The target is a WXG100 family type VII secretion target from Streptomyces. Its binding site is a long, mostly helical surface, rich in leucine and aromatic side chains, with charged residues alongside.

Target sequence: MGMNGADLARLRELASKFDGDANQLQGLITSLQTACNDSGGYWTGGKAQQFRAEWESLKPTFDRFVETLRDAGRAARTNADNIDHATN

The starting design is an 83-residue minibinder with two helices: PPEELAKIIIEQAKELIELHIEAFELLYEFLERILKELEDEDDEDSKKFKEFIRIVMEAAKPKIKELKERKGKLEAAEEEEEE

Computed backbone of the complex, before any changes:
């Protein structure tokens, strides 16, 4: 037996939740980057420079997580649409 | 076939929830480590920065909890079906 309408509705809800989760993670990443940038105007010294360097090194990894989550949300939504169209 | 696609999508949703949890936990753990590295820095600028880090951590914590609850509900629904 294939997915019923309730299963498709739940899958679409999960896809929407993935988009929302990616947006929230992006928001936190942006907030931390802004704090790092702002700290450059008042927080100086070796440890401040070390933190900013470590964040800049890790930020691409978090950016990749956001992209992966958004790609997955799109893929899940496309697959739900395909199943919907295939089940006449 | 639609049945095979539905199974694949559900399995992908499980893995993606786990990925969401890992991403937020990595962020939280990184920030926690930075707070510990800055523990002995008590000048005014360091205190301001630590406060920003704490605000970000507190924003991330409810999301981690929500995702873990969602993962648990998905795993419980799977166990009921597999019986």
């Amino acid at each position: 037996m294939g997915m019923n309408g309730a299963d498709l509705a739940r899958l679409r809800e999960l896809a929407s939740k993935f988009d929302g989760d990616a947006n929230q993670l992006q928001g936190l990443i942006t907030s931390l980057q802004t704090a790092c940038n702002d700290s450059g105007g008042y927080w100086t010294g070796g440890k401040a420079q070390q933190f900013r360097a470590e964040w800049e090194s890790l930020k691409p990894t978090f950016d990749r997580f956001v992209e992966t989550l958004r790609d997955a949300g799109r893929a899940a939504r496309t697959n739900a649409d395909n199943i919907d169209h295939a089940t006449n | 076939p639609p049945e095979e696609l539905a199974k694949i999508i559900i399995e992908q949703a499980k893995e993606l929830i786990e990925l969401h949890i890992e991403a937020f936990e990595l962020l939280y753990e990184f920030l926690e480590r930075i707070l510990k590295e800055l523990e002995d820095e008590d000048d005014e600028d360091s205190k301001k920065f630590k406060e920003f880090i704490r605000i970000v951590m507190e924003a991330a914590k409810p999301k981690i909890k929500e995702l873990k609850e969602r993962k648990g509900k998905l795993e419980a629904a799977e166990e009921e079906e597999e019986e």

Nothing here is measured: all structures and outcomes are computed predictions. Every mutation is in the binder, and each trial is built on and compared with the current lead, the best design so far.

## Trial 1: position 20

Might the p.His20Ala variant be expected to bind the target more poorly? No; it is predicted to bind far better and becomes the current lead.

In the binder's first helix, His20 lies against target Phe18, Asp21 and Leu69 and hydrogen-bonds to Asp21. Alanine keeps only the Leu69 contact, while binder Glu22 gains one with target Phe65. A bulky, polar ring among hydrophobic residues may cost more than its hydrogen bond repays.

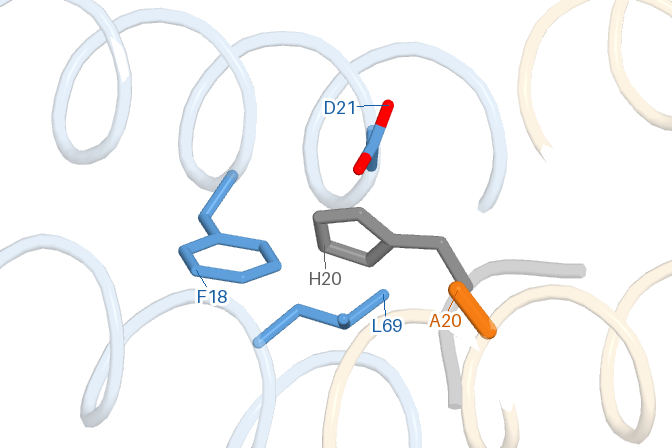
Close-up of p.His20Ala with target Phe18, Asp21 and Leu69, showing the old side chain in gray, the new in orange and the target's residues in blue. Here and below, any dashes link polar atoms that lie close in one sampled model; the description keeps to bonds found in a majority of the models.

## Trial 2: position 70

Does p.Arg70Gly weaken or strengthen association with the target? It is predicted to weaken it, so the current lead stays.

From the second helix, binder Arg70 rests against target Lys17 and forms a salt bridge with target Asp21. Glycine does neither, and binder Lys63 loses its hydrogen bond to target Gln24. The lost charge pairing probably matters, and glycine may also loosen the helix.

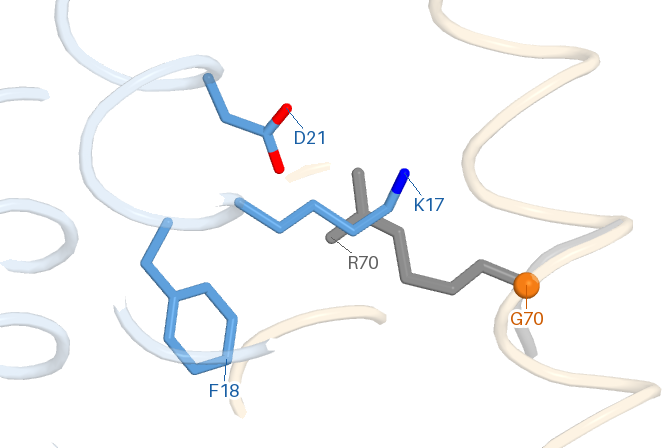
Close-up of p.Arg70Gly with target Lys17, Phe18 and Asp21.

## Trial 3: position 27

What does p.Leu27Lys do to the interaction? It is predicted to loosen it greatly, and the mutation is dropped.

Binder Leu27, midway along the first helix, nestles against target Leu28 and Phe62. The lysine variant cannot be placed reliably, so its contacts are unknown. Burying a charge in this hydrophobic patch is the likely problem.

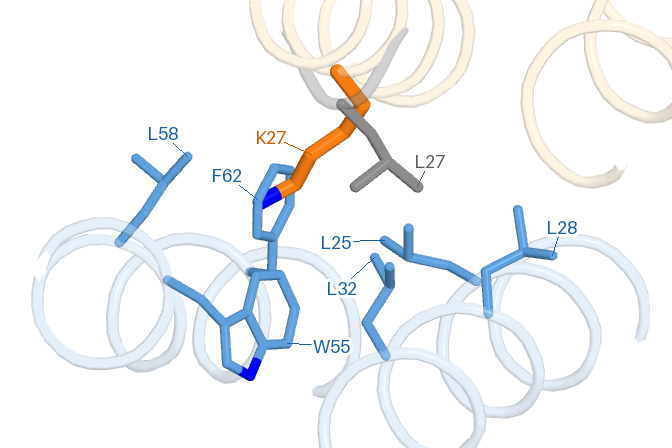
Close-up of p.Leu27Lys, laid onto the earlier design's pose, with target Leu25, Leu28, Leu32, Trp55, Leu58 and Phe62.

## Trial 4: position 34

Can p.Ile34Met be made without losing binding? Yes; predicted binding improves, and this variant becomes the current lead.

Late in the first helix, binder Ile34 touches target Phe51. Methionine keeps that contact and reaches target Glu54. Binder Leu31 also gains target Phe51, and binder Phe49 gains target Ser39. The longer, flexible chain may let this region settle more closely.

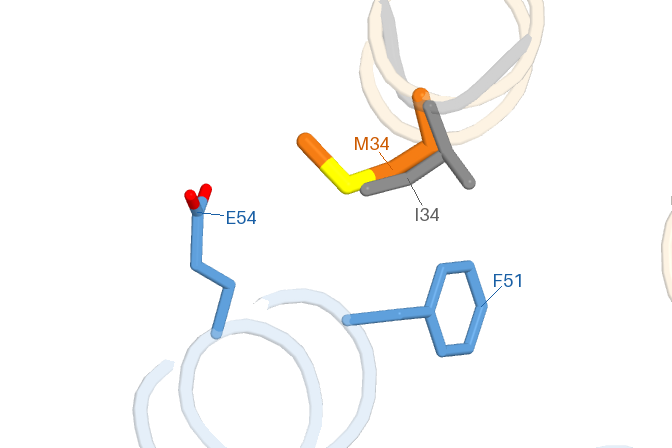
Close-up of p.Ile34Met with target Phe51 and Glu54.

## Trial 5: position 81

Does p.Glu81Leu make a better or a worse binder? Neither; predicted binding is comparable, and the current lead stays.

Near the binder's C-terminus, Glu81 forms a salt bridge with target Arg10 but sits near the like-charged target Asp7. Leucine makes no lasting contact, and binder Ala13 loses target Phe18. Removing an attraction and a repulsion together may roughly cancel out.

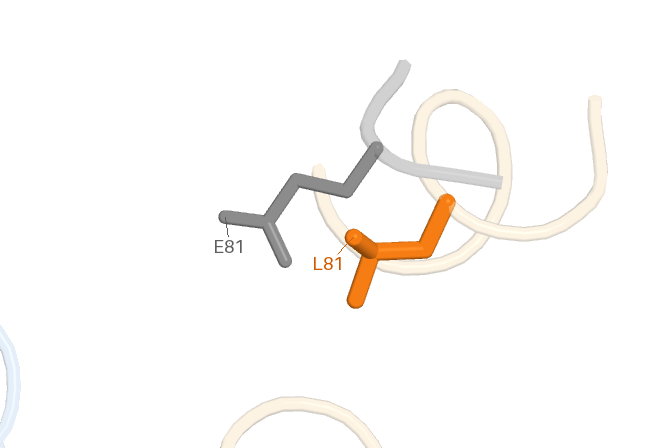
Close-up of p.Glu81Leu, with the old binder laid onto the new pose and no target residue near enough to draw.

## Trial 6: positions 6 and 26

Were the binder to carry p.Ala6Tyr and p.Leu26Met, how would it fare? Likely better, by prediction, and both first-helix mutations are carried forward.

Binder Ala6 has no stable contact in the current lead, whereas tyrosine reaches target Met3, Asp7 and Leu11 and hydrogen-bonds to target Arg10. Binder Met26 keeps leucine's contact with target Phe62 and adds target Phe65. Both cover more surface, which plausibly helps, but their contributions cannot be separated.

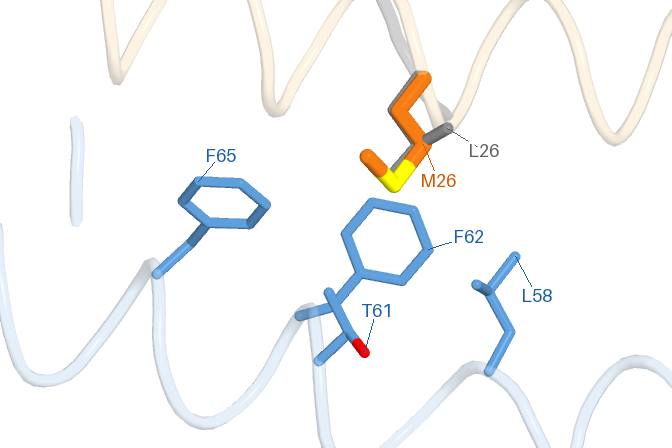
Close-up of p.Leu26Met with target Leu58, Thr61, Phe62 and Phe65.

## Trial 7: position 56

Might p.Val56Ile be expected to bind more poorly? No; predicted binding is similar, and the mutation is not kept.

Binder Val56, in the second helix, touches target Leu28. Isoleucine extends to target Ser31 and Leu32 as well, so extra contact alone does not guarantee a gain.

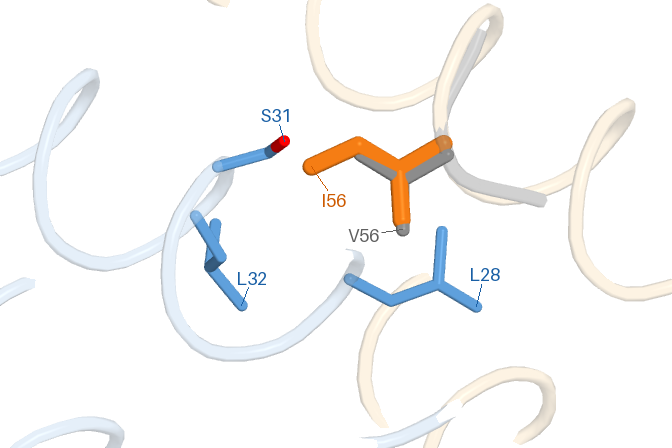
Close-up of p.Val56Ile with target Leu28, Ser31 and Leu32.

## Trial 8: position 3

Does p.Glu3Arg weaken or strengthen the association? It is predicted to do neither, so the current lead stays.

At the binder's N-terminal tip, Glu3 lies against target Gly2, while arginine only grazes target Met1. Binder Glu81 also loses its salt bridge with target Arg10. Position 3 is probably too peripheral for its charge to matter much.

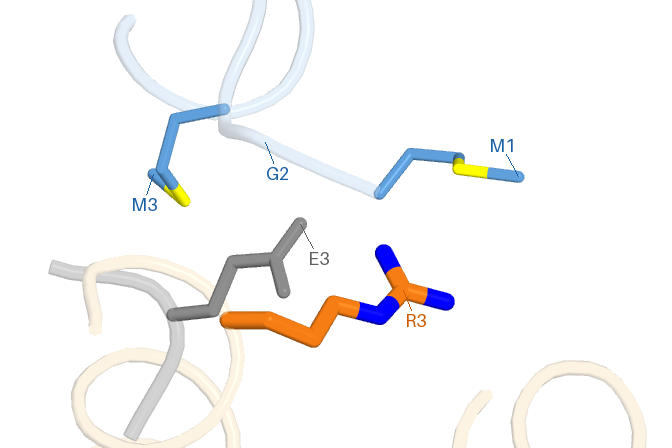
Close-up of p.Glu3Arg with target Met1, Gly2 and Met3.

## Trial 9: position 78

What does p.Glu78Ile do to the interaction? Nothing notable is predicted, and the mutation is set aside.

Neither side chain engages the target from this spot late in the second helix. The bridge between binder Glu81 and target Arg10 disappears again, suggesting that it is dispensable.

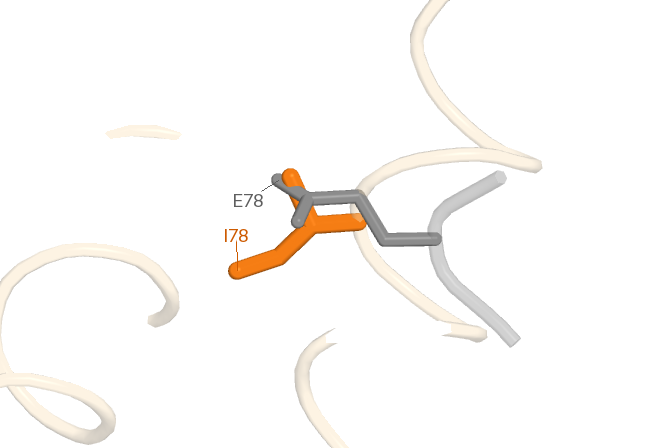
Close-up of p.Glu78Ile, with no target residue near enough to draw.

## Trial 10: positions 27, 37 and 49

Can p.Leu27Phe, p.Glu37Gly and p.Phe49Tyr be combined without losing binding? No; predicted binding drops sharply, and none is kept.

Binder Phe27 retains leucine's contacts and adds target Ile29 and Trp55. Binder Gly37 gives up glutamate's hydrogen bond to target Gln50 and its repulsion with target Glu54, and bonds through its backbone to target Lys47. Binder Tyr49 keeps most of phenylalanine's contacts but loses target Cys36. Elsewhere, binder Tyr6 loses its hydrogen bond to target Arg10.

Crowding at position 27, a destabilized helix at 37 or a buried hydroxyl at 49 could each contribute; no single mutation can be blamed.

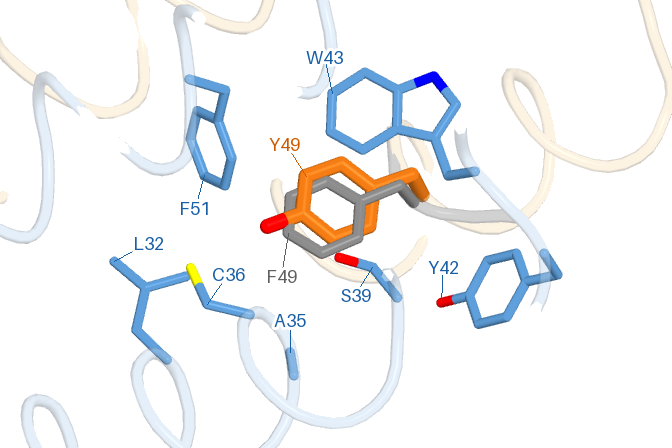
Close-up of p.Phe49Tyr with target Leu32, Ala35, Cys36, Ser39, Tyr42, Trp43 and Phe51.

## Trial 11: position 48

Does p.Lys48Met make a better or a worse binder? Neither, according to the prediction, and the current lead stays.

Early in the binder's second helix, both side chains lean on Tyr42 in a target loop. That contact seems to need a long chain more than a charge.

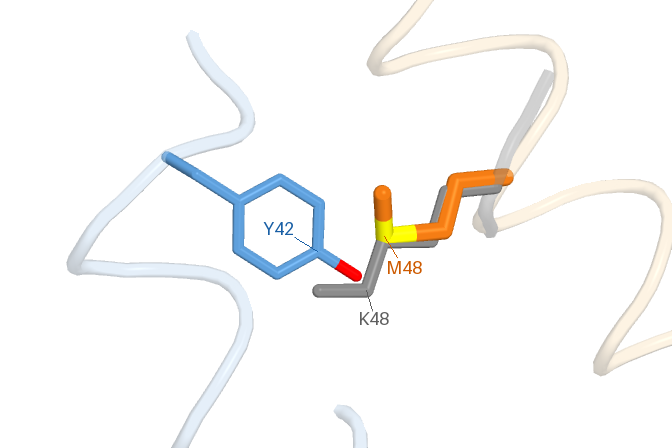
Close-up of p.Lys48Met with target Tyr42.

## Trial 12: positions 3, 16 and 45

Were the binder to carry p.Glu3Arg, p.Leu16Val and p.Asp45Gly, how would it fare? It is predicted to bind better, and all three are carried forward.

In the first helix, binder Arg3 only brushes target Gly2, and binder Val16 keeps leucine's contacts with target Phe18 and Ala72. At the start of the second, binder Gly45 hardly reaches target Tyr42 and Trp43, which aspartate lay against. These contacts do not explain the gain. Since p.Glu3Arg alone made little difference, the other mutations or the combination are probably responsible.

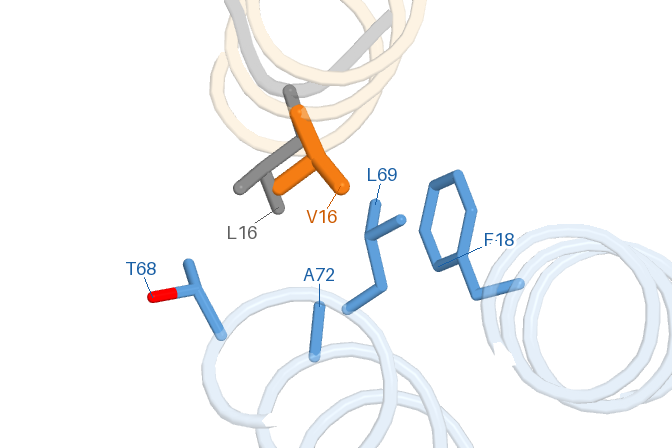
Close-up of p.Leu16Val with target Phe18, Thr68, Leu69 and Ala72.

## Trial 13: positions 23 and 74

Might a variant with p.Ala23Ile and p.Leu74Ile bind more poorly? No; predicted binding is similar, and neither is kept.

In the first helix, binder Ile23 adds target Leu25 and Phe62 to alanine's contact with target Phe65. However, binder Leu19 loses target Phe65 and Thr68, and binder Ala20 loses target Leu69. Either residue at binder position 74 merely skims target Leu14.

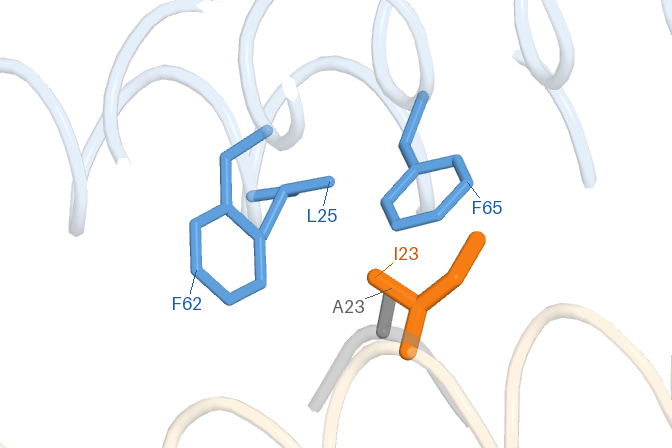
Close-up of p.Ala23Ile with target Leu25, Phe62 and Phe65.

## Trial 14: position 23

Does p.Ala23Ile alone weaken or strengthen the association? Neither is predicted, so the current lead stays.

The same gains and losses around binder position 23 recur, tying them to this mutation. The larger side chain apparently wins its contacts at its neighbors' expense.

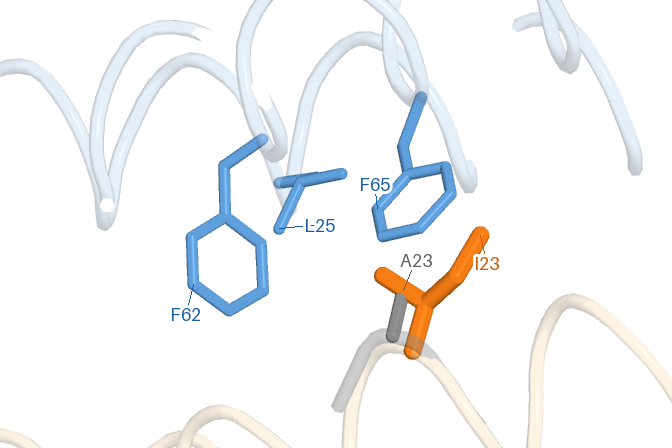
Close-up of p.Ala23Ile alone with target Leu25, Phe62 and Phe65.

## Trial 15: position 19

What does p.Leu19Glu do to the interaction? It is predicted to hold about steady, and the mutation is not adopted.

Binder Leu19, in the first helix, covers target Phe65, Thr68 and Leu69, while glutamate only grazes the first two. This position may lie at the rim, where a charge can turn toward water.

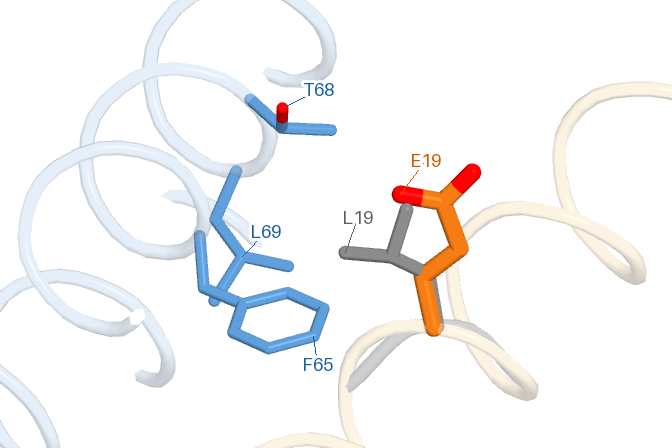
Close-up of p.Leu19Glu with target Phe65, Thr68 and Leu69.

## Trial 16: position 69

Can p.Glu69Lys be made without losing binding? Yes; predicted binding holds steady, and the current lead stays.

Neither residue at this second-helix position has a persistent target contact, which probably explains why reversing the charge matters little.

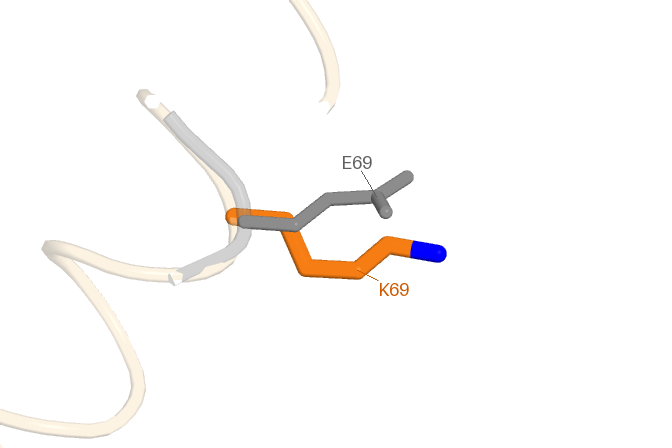
Close-up of p.Glu69Lys, with no target residue near enough to draw.

## What the target wants

The best design comes from trial 12 and carries p.Glu3Arg, p.Ala6Tyr, p.Leu16Val, p.His20Ala, p.Leu26Met, p.Ile34Met and p.Asp45Gly. It is predicted to bind far better than the start, with a confidently modelled interface.

Final sequence: PPRELYKIIIEQAKEVIELAIEAFEMLYEFLERMLKELEDEDDEGSKKFKEFIRIVMEAAKPKIKELKERKGKLEAAEEEEEE

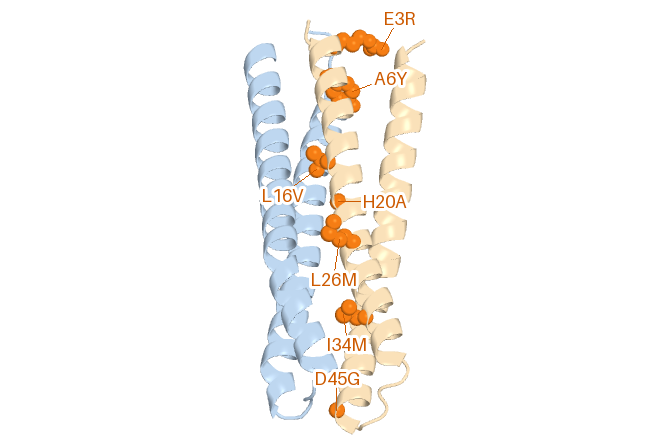
The whole final complex, with the target pale blue, the binder pale orange and side chains that differ from the start as orange spheres.

The predictions favor a hydrophobic stripe along the binder's first helix: small alanine at position 20 facing target Leu69, leucine at 27 against target Leu28 and Phe62, and flexible methionine at 34 against target Phe51. Binder Tyr6 and Met26 are favored as a pair. Binder Phe24, Phe30, Phe49 and Phe52 supply broad aromatic contact, though none is tested alone. Beside this stripe, the predictions favor arginine at binder position 70, paired with target Asp21.

They disfavor histidine at binder position 20, lysine at 27, glycine at 70, and the combination of binder Phe27, Gly37 and Tyr49. Extra bulk at binder positions 23 and 56 brings no predicted gain, nor do the single changes tried at 3, 19, 48, 69, 78 and 81.